Biochemist: How does an antibody grip a site where charged side chains, exposed backbone and hydrophobic patches lie side by side? The target is the flavodoxin-like domain of the sulfite reductase [NADPH] flavoprotein alpha-component from Thiocapsa roseopersicina.

Its sequence is: ITILFGSQTGNAKAVAEQLGARASEQGMDARVISMGDFNPRKLSKEQWVLIVVSTHGEGEPPENAYALHAFIQDQGAGRLEQLPFAVLGLGDSSYEHFCRTAVDFDRRLAELGAQRILPLQCCALDYRSDTERWSSDAL

The starting antibody Fv is: VH: QVQLVQSGAEVKKPGASVKVSCKAFGYTFTRHNIHWVRQAPGQGLEWVGWIAPLVGITNYAQKFQGRVTMTRDTSISTAYMELSRLRSDDTAVYYCARNNEVILADDIWGQGTMVTVSS VL: DIQMTQSPSSVSASVGDRVTIACRASESVIDYLNWYQQRPGKAPQLLIYAASNLASGVPSRFSGSGSGTDFTLTINSLQPEDFATYYCQQLLQLPFTFGGGTKLEIK

This is the structural model for those sequences.
Amino acid sequence: ITILFGSQTGNAKAVAEQLGARASEQGMDARVISMGDFNPRKLSKEQWVLIVVSTHGEGEPPENAYALHAFIQDQGAGRLEQLPFAVLGLGDSSYEHFCRTAVDFDRRLAELGAQRILPLQCCALDYRSDTERWSSDAL
Amino acid sequence: QVQLVQSGAEVKKPGASVKVSCKAFGYTFTRHNIHWVRQAPGQGLEWVGWIAPLVGITNYAQKFQGRVTMTRDTSISTAYMELSRLRSDDTAVYYCARNNEVILADDIWGQGTMVTVSS
Amino acid sequence: DIQMTQSPSSVSASVGDRVTIACRASESVIDYLNWYQQRPGKAPQLLIYAASNLASGVPSRFSGSGSGTDFTLTINSLQPEDFATYYCQQLLQLPFTFGGGTKLEIK
């Protein structure tokens, strides 16, 4: 299982690291990787992908997510047939586009053929209980 | 042509269980999820849960947690919903629907299965 | 759970009229909002997905708008076959709740 995070302020990173620790406690082979350190062309080789990503206030992806976000939006990105995935978004719900980056990942991965295993979960500033439920369901 | 064909109507007594089948035709069964939705007579639509056929992962509305089980058999492209400990207020038409992963919408619906629970 | 409130619960209209149906979510659903039509005795059918996109085969007299918490379905120039019940549904957050429905009747 591969957990990819995109984080501006560290919140998405913290959630991804907690998820990875939880998966390891359950005996899973879990990798927690910054999107900035991940080769997007290797995405099709993954067996199970969890995306944890924040959105900056104007709807922009975090800096470490720029490359992967751009890669999946590109029409030449290639197919991800039947790759199991789930997306968790973090943001400030007072902003109009507070979960935009997560929405982009959720929709585009499905368009490329990936299999959604959980609905997109968008979490606002008080996200602890929402992320704990999503994390339990994803595992 | 894409379609979902459900099993026939059932009459059950309170406390019994019912298992409704939903067979998919005309598309790759494991590519899209199956939602189950019910409608009591004269009432609105109520979401029961979903199953992702590729991996068998399910999610149920809290109201049904502990009483509903959704399964599938990918070799015959069929999804199942089993509801146990039936009560009279479980009387409803139960629909399966294909949730199209690309548009995230229930774009193909089965014909519905009437389940009547009476003593 | 996200509560979906439709208004009005029923509306009477004539062929050729323009009708607007509202759907309000208790929390933002972004644009994860679908509209379905259900004719008496039939299964629901998808009309609109992602708030504003027409499903395949749906006539252009149907349109959807809105985002966040407030959404509308508009039917221009009603036809006899449009007399049905309309439901909104959010698909952002489990459980995927439906609105209570709006019954459109011929006057």

Structural biologist: Every structure and outcome here comes from computational prediction, with nothing measured in an assay. Antibody residues carry HC or LC for heavy or light chain; the others are the target's. Numbering is sequential along each chain.

Biochemist: What does the first trial, HC V102A, do?

Structural biologist: HC Val102, in CDR-H3, rests against target Glu111. Predicted binding is improved, and this variant becomes the current lead. Alanine keeps that contact, HC Arg31 gains a salt bridge to Glu81, and LC Leu92 leaves Leu120. The smaller side chain may let the antibody settle differently.

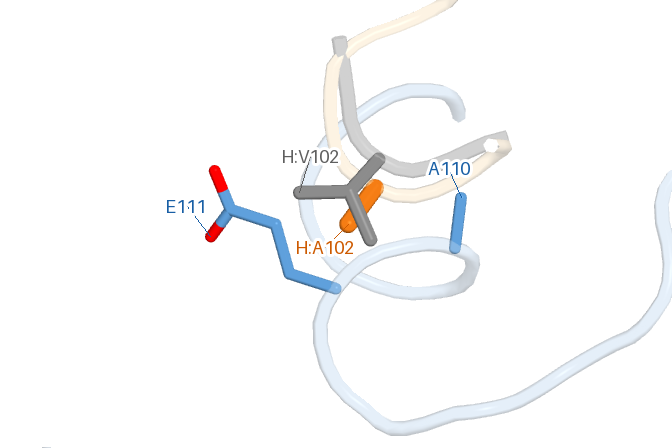
HC V102A beside target Ala110 and Glu111, with the old side chain gray, the new one orange and target residues blue. Throughout, dashed lines are the polar contacts of just the one model drawn; a bond that most other predictions lack is treated as absent in the text.

Biochemist: And HC R31Q, which replaces that CDR-H1 partner of Glu81?

Structural biologist: Predicted binding is unchanged, so arginine stays. Glutamine only grazes the Glu81 region, but HC Leu54 and HC Val55 pick up Pro84 and Trp48, respectively, perhaps compensating.

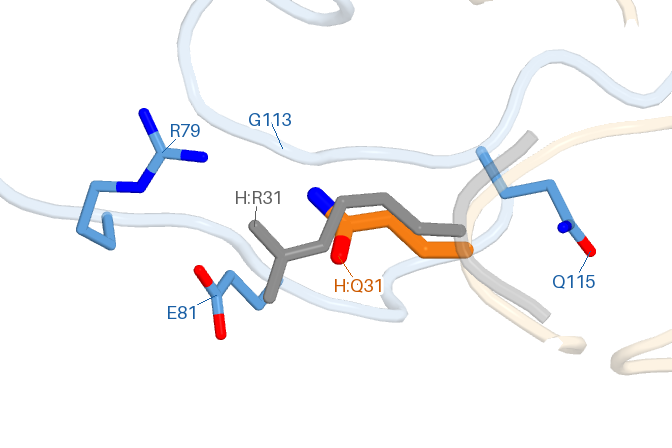
HC R31Q with target Arg79, Glu81, Gly113 and Gln115.

Biochemist: What about HC R31N at the same salt bridge?

Structural biologist: Again predicted affinity holds level, and the current lead stands. Asparagine hydrogen-bonds to Gln82. With two neutral amides tolerated, the positive charge appears dispensable.

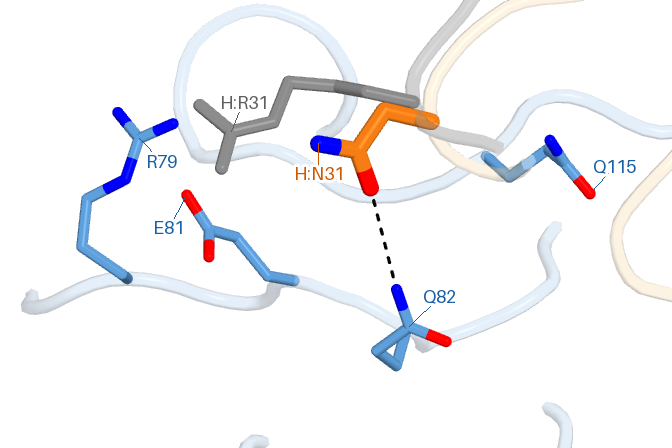
HC R31N with target Arg79, Glu81, Gln82 and Gln115.

Biochemist: How do HC I34M and HC E101N fare together?

Structural biologist: HC Ile34 has no stable contact, while HC Glu101 in CDR-H3 forms a salt bridge with Arg116. Predicted affinity increases, and both replacements are kept. Methionine stays off the target. Asparagine hydrogen-bonds to Gln115 and the backbone of Ala114 and Arg116, and HC Leu104 now meets Arg116. An amide both donates and accepts hydrogen bonds, which probably suits exposed backbone, though this trial cannot separate the pair.

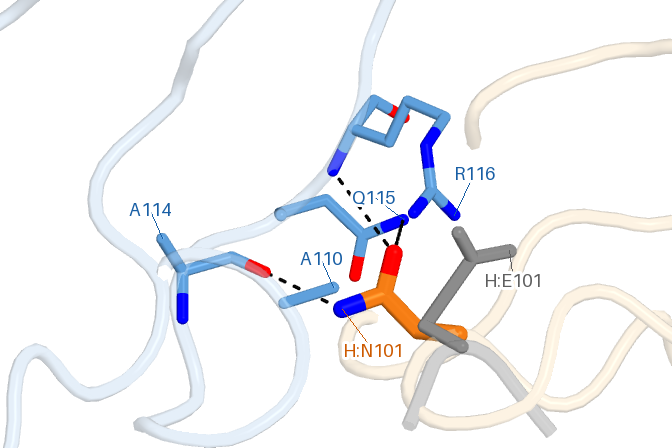
HC E101N with target Ala110, Ala114, Gln115 and Arg116.

Biochemist: What happens with HC H32D in CDR-H1?

Structural biologist: HC His32 hydrogen-bonds to Gln115 through its backbone. The modelled interface is about as good, and histidine remains. Aspartate just brushes Gln115, suggesting that this side chain contributes little.

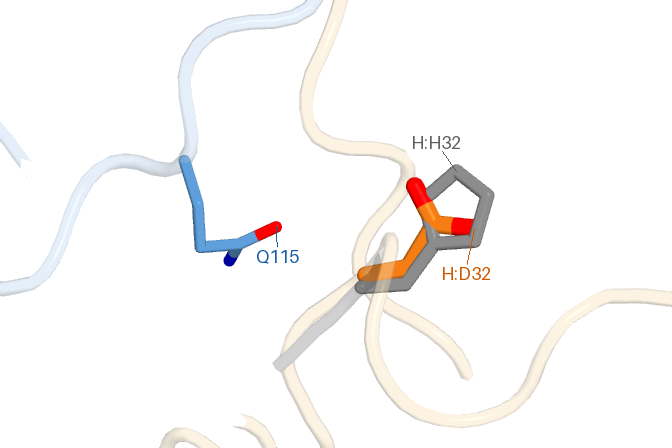
HC H32D beside target Gln115.

Biochemist: And HC I57L with LC A55L?

Structural biologist: HC Ile57 in CDR-H2 lies against Trp48 and Ile117; LC Ala55 in CDR-L2 has no lasting contact. Predicted binding is unchanged, and neither is adopted. HC Leu57 shifts to Leu118, apparently trading one hydrophobic patch for another, while LC Leu55 finds no partner.

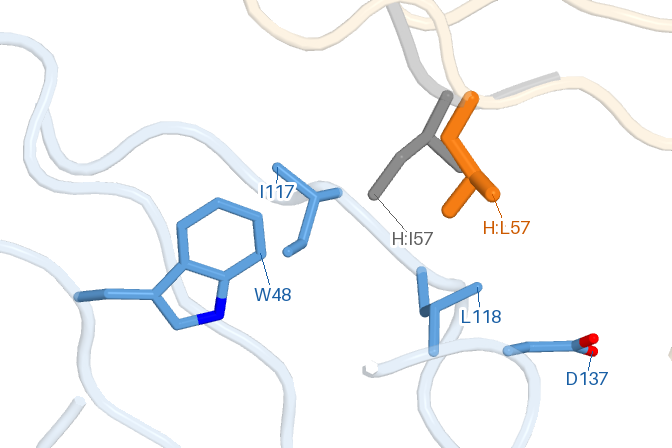
HC I57L with target Trp48, Ile117, Leu118 and Asp137.

Biochemist: What does HC T30Q change?

Structural biologist: HC Thr30 in CDR-H1 hydrogen-bonds to Gln82. Predicted affinity is much the same, so threonine stays. Glutamine merely skims Gln82 and Gln115, while HC Trp50 gains Ile117. The lost bond may be minor, or offset by that packing.

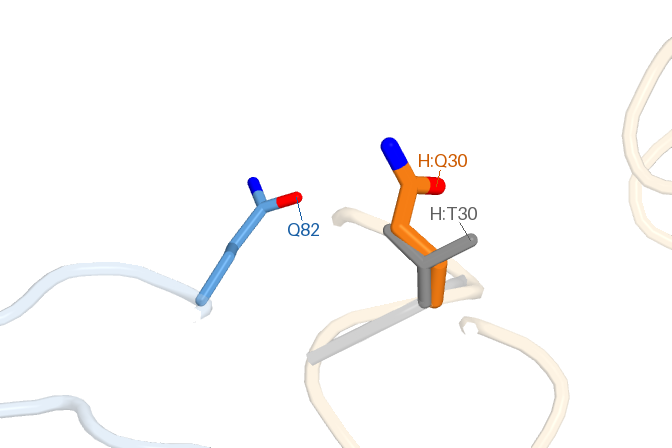
HC T30Q beside target Gln82.

Biochemist: How about HC W50L with HC I57Y, both in CDR-H2?

Structural biologist: HC Trp50 covers Leu118 and Pro119, and HC Ile57 touches Trp48 and Ile117. This is a poorer predicted binder and is set aside. Leucine makes no stable contact, tyrosine moves to Leu118 and Asp137, and HC Thr30 and HC Asn33 lose their hydrogen bonds. Either losing the broad indole or adding bulk nearby could unseat the loops.

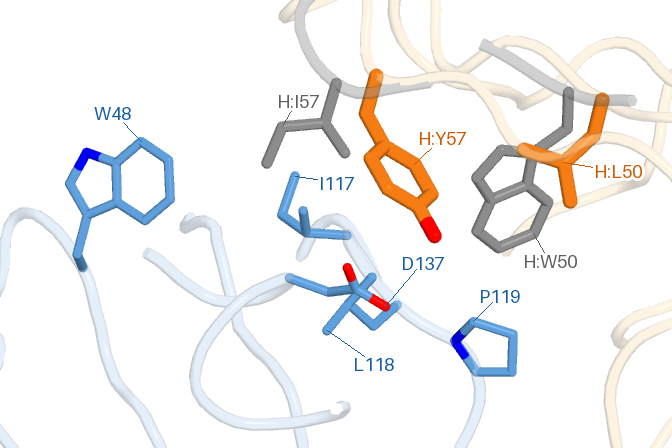
HC W50L and HC I57Y with target Trp48, Ile117, Leu118, Pro119 and Asp137.

Biochemist: What follows from HC N33E?

Structural biologist: HC Asn33 in CDR-H1 hydrogen-bonds to Gln115 and the Arg116 backbone. Predicted binding is reduced, so asparagine stays. Glutamate keeps only the Gln115 bond, and HC Trp50 loses Pro119. Being longer and unable to donate a hydrogen bond, glutamate probably fits this backbone less well.

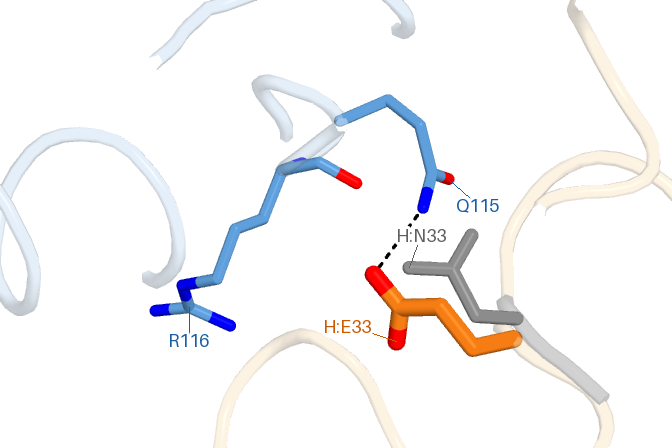
HC N33E with target Gln115 and Arg116.

Biochemist: And HC R31I combined with HC I57Y?

Structural biologist: HC Arg31 engages Glu81 and Gln82, and HC Ile57 sits on Trp48 and Ile117. Predicted affinity decreases sharply, and both are dropped. HC Ile31 touches Gln115, while tyrosine hardly reaches the target. HC Thr30 and HC Asn33 lose their hydrogen bonds in both trials containing HC Tyr57, which casts suspicion on it without isolating it.

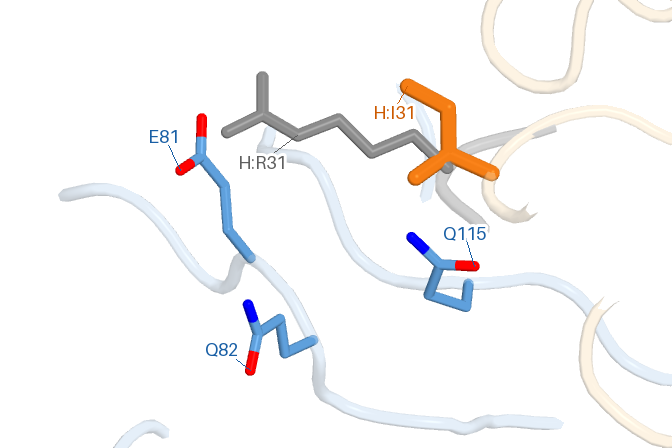
HC R31I with target Glu81, Gln82 and Gln115.

Biochemist: What about HC W50R with HC N59Y?

Structural biologist: HC Trp50 lies over Leu118 and Pro119; HC Asn59, also in CDR-H2, grazes Leu118 and Asp137. The modelled interface deteriorates greatly, so the current lead stands. Arginine scarcely meets the patch, tyrosine leans on Arg133, and CDR-H1 loses several polar contacts. A charged, flexible chain is plausibly a poor substitute for the indole, but tyrosine may share the blame.

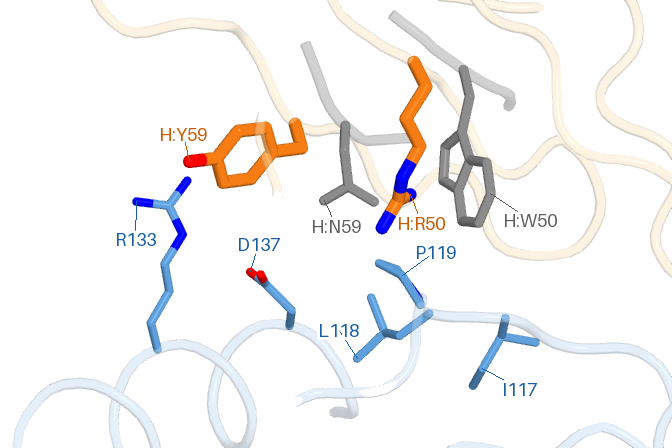
HC W50R and HC N59Y with target Ile117, Leu118, Pro119, Arg133 and Asp137.

Biochemist: And HC N59I alone, at that loose contact with Leu118 and Asp137?

Structural biologist: It is predicted to boost binding slightly and joins the current lead. Isoleucine settles against Leu118 and Pro119, and HC Trp50 gains Arg116. A compact nonpolar side chain likely matches this patch better than an amide.

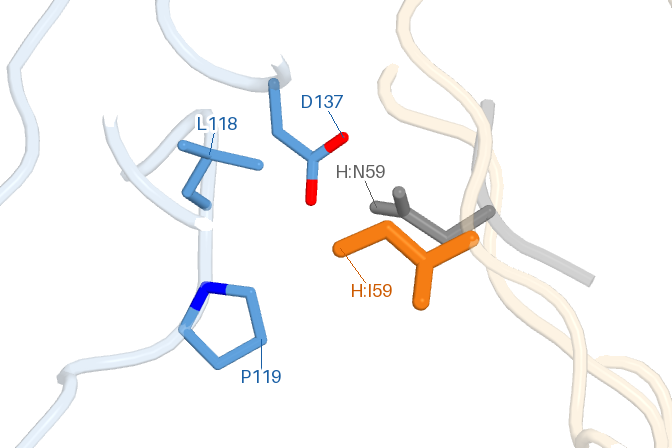
HC N59I with target Leu118, Pro119 and Asp137.

Biochemist: How does HC H32D behave in this background?

Structural biologist: HC His32 now only brushes Gln115. Predicted binding is unchanged, and histidine is retained. Aspartate is equally peripheral, which again suggests that the target asks little of this side chain.

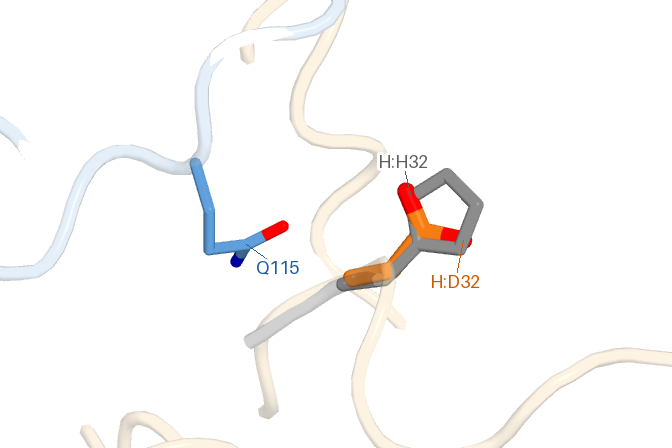
HC H32D near target Gln115.

Biochemist: What does the reversal HC N101E do?

Structural biologist: HC Asn101 bonds to the Ala114 and Arg116 backbone and rests on Gln115. Predicted affinity decreases, so asparagine stays. Glutamate restores the Arg116 salt bridge but gives up the side-chain bonds to the backbone. Since HC Met34 is present in both, this isolates the benefit of asparagine: matching the backbone seems worth more here than pairing charges.

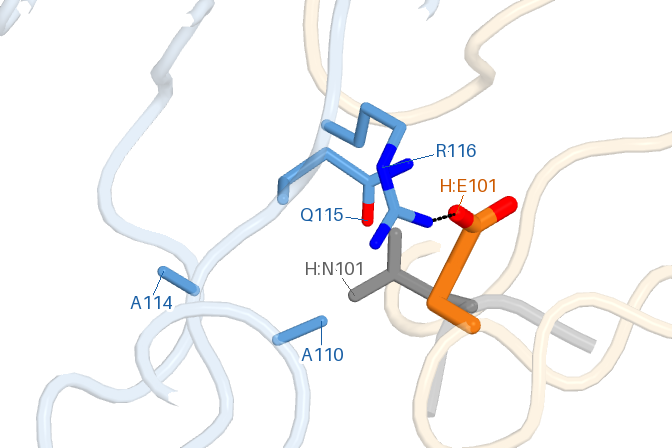
HC N101E with target Ala110, Ala114, Gln115 and Arg116.

Biochemist: And HC I57K with HC L104Y?

Structural biologist: HC Ile57 touches Ile117, and HC Leu104 in CDR-H3 touches Arg116. The modelled interface improves, and both enter the current lead. Lysine lies along Leu118 and hydrogen-bonds to the Asp137 backbone. Tyrosine presses against Arg116, possibly adding a cation–π attraction. Either could contribute.

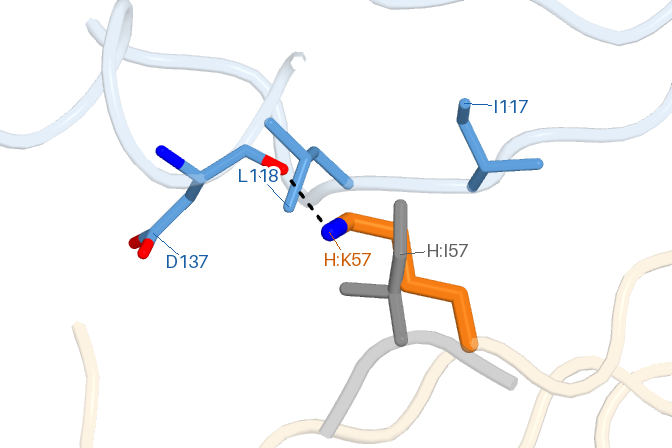
HC I57K with target Ile117, Leu118 and Asp137.

Biochemist: What comes of HC Y104D with LC F96M?

Structural biologist: HC Tyr104 contacts Arg116, and LC Phe96 in CDR-L3 contacts Pro119. The pair is predicted to diminish binding and is not kept. Aspartate forms a salt bridge with Arg116 but sits near the negative Asp106; methionine still touches Pro119. Repulsion, or the loss of either ring, could be responsible.

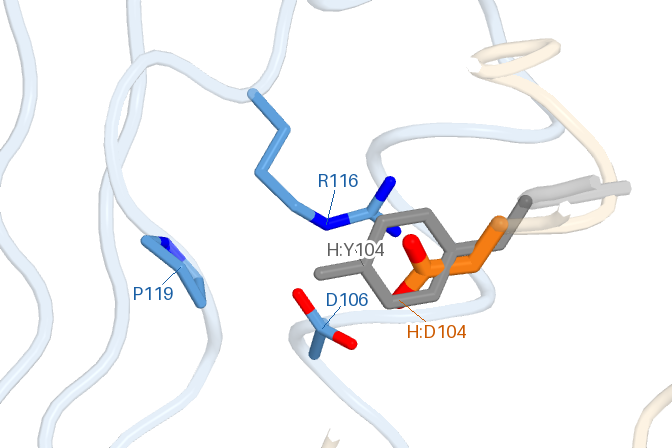
HC Y104D with target Asp106, Arg116 and Pro119.

Biochemist: How about HC P53T?

Structural biologist: HC Pro53 in CDR-H2 has no persistent contact. Predicted affinity stays level, and proline remains. Threonine hydrogen-bonds to Gln115, but HC Asn101 loses some contact with Gln115 and Arg116, so the changes may cancel.

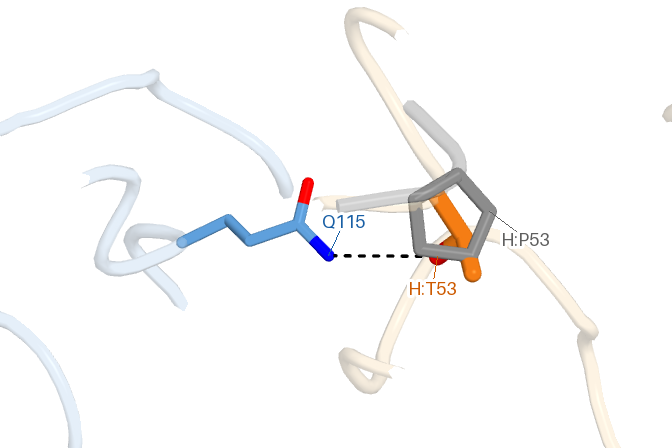
HC P53T beside target Gln115.

Biochemist: What does HC Y104F do, where tyrosine meets Arg116?

Structural biologist: Predicted binding is unchanged, and tyrosine stays. Phenylalanine also lies against Arg116, so the hydroxyl appears unnecessary.

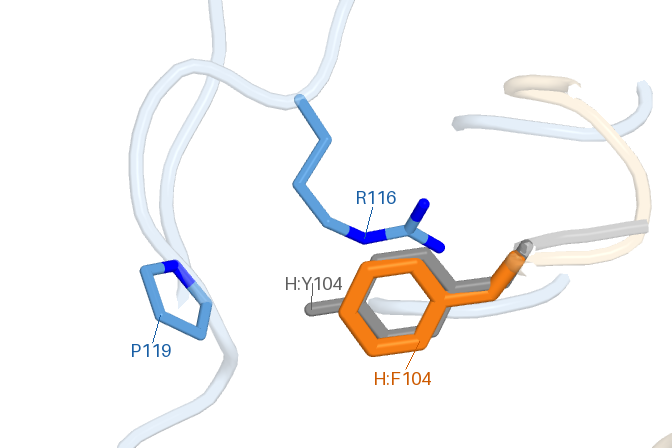
HC Y104F with target Arg116 and Pro119.

Biochemist: And HC Y104L at that same Arg116 contact?

Structural biologist: That is a poorer predicted binder, so the current lead stands. Leucine still touches Arg116, and the contacts alone do not explain the drop. Given the phenylalanine result, an aromatic face probably suits the flat guanidinium group better.

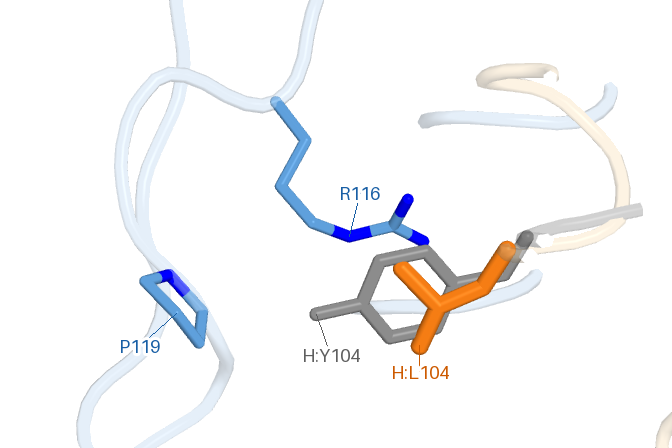
HC Y104L with target Arg116 and Pro119.

Biochemist: Which design is best overall?

Structural biologist: The one carrying HC I34M, I57K, N59I, E101N, V102A and L104Y, with LC unaltered. It is a far better predicted binder than the start, and its interface is modelled with confidence.

Its sequence is: VH: QVQLVQSGAEVKKPGASVKVSCKAFGYTFTRHNMHWVRQAPGQGLEWVGWIAPLVGKTIYAQKFQGRVTMTRDTSISTAYMELSRLRSDDTAVYYCARNNNAIYADDIWGQGTMVTVSS VL: DIQMTQSPSSVSASVGDRVTIACRASESVIDYLNWYQQRPGKAPQLLIYAASNLASGVPSRFSGSGSGTDFTLTINSLQPEDFATYYCQQLLQLPFTFGGGTKLEIK

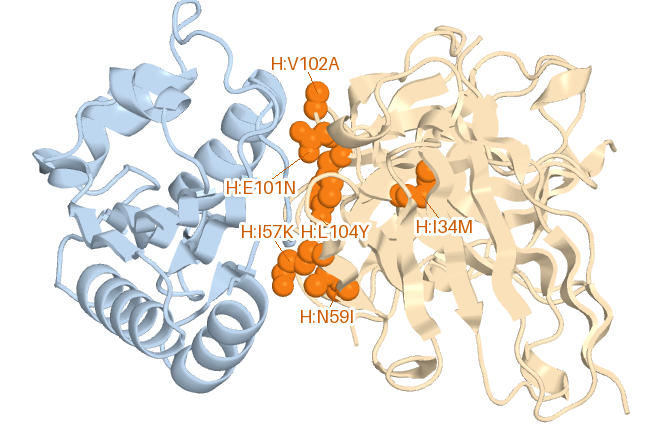
The final complex, with the target pale blue, the binder pale orange and side chains that differ from the start as orange spheres.

Biochemist: So what does this target want from a binder?

Structural biologist: The predictions favor a grip on the target stretch from Ala114 to Pro119. That means short amides at HC 33 and HC 101 for its backbone, an aromatic ring at HC 104 against Arg116, and HC Trp50 with a nonpolar HC 59 on the Leu118 and Pro119 patch. Alanine is preferred to valine at HC 102.

Around that core, LC Asp31 pairs with Arg107, LC Tyr32 hydrogen-bonds to Asp106, and LC Leu94 and LC Phe96 touch Pro119, though no trial isolates their worth. HC 30 to 32 tolerate the polar replacements tried, and HC 57 accommodates isoleucine, leucine or lysine.

The predictions disfavor glutamate at HC 33 or HC 101 and leucine at HC 104. Paired replacements also warn, less certainly, against removing HC Trp50, or placing tyrosine at HC 57 or aspartate at HC 104. Near Arg116, they favor backbone hydrogen bonds and aromatic packing over a salt bridge.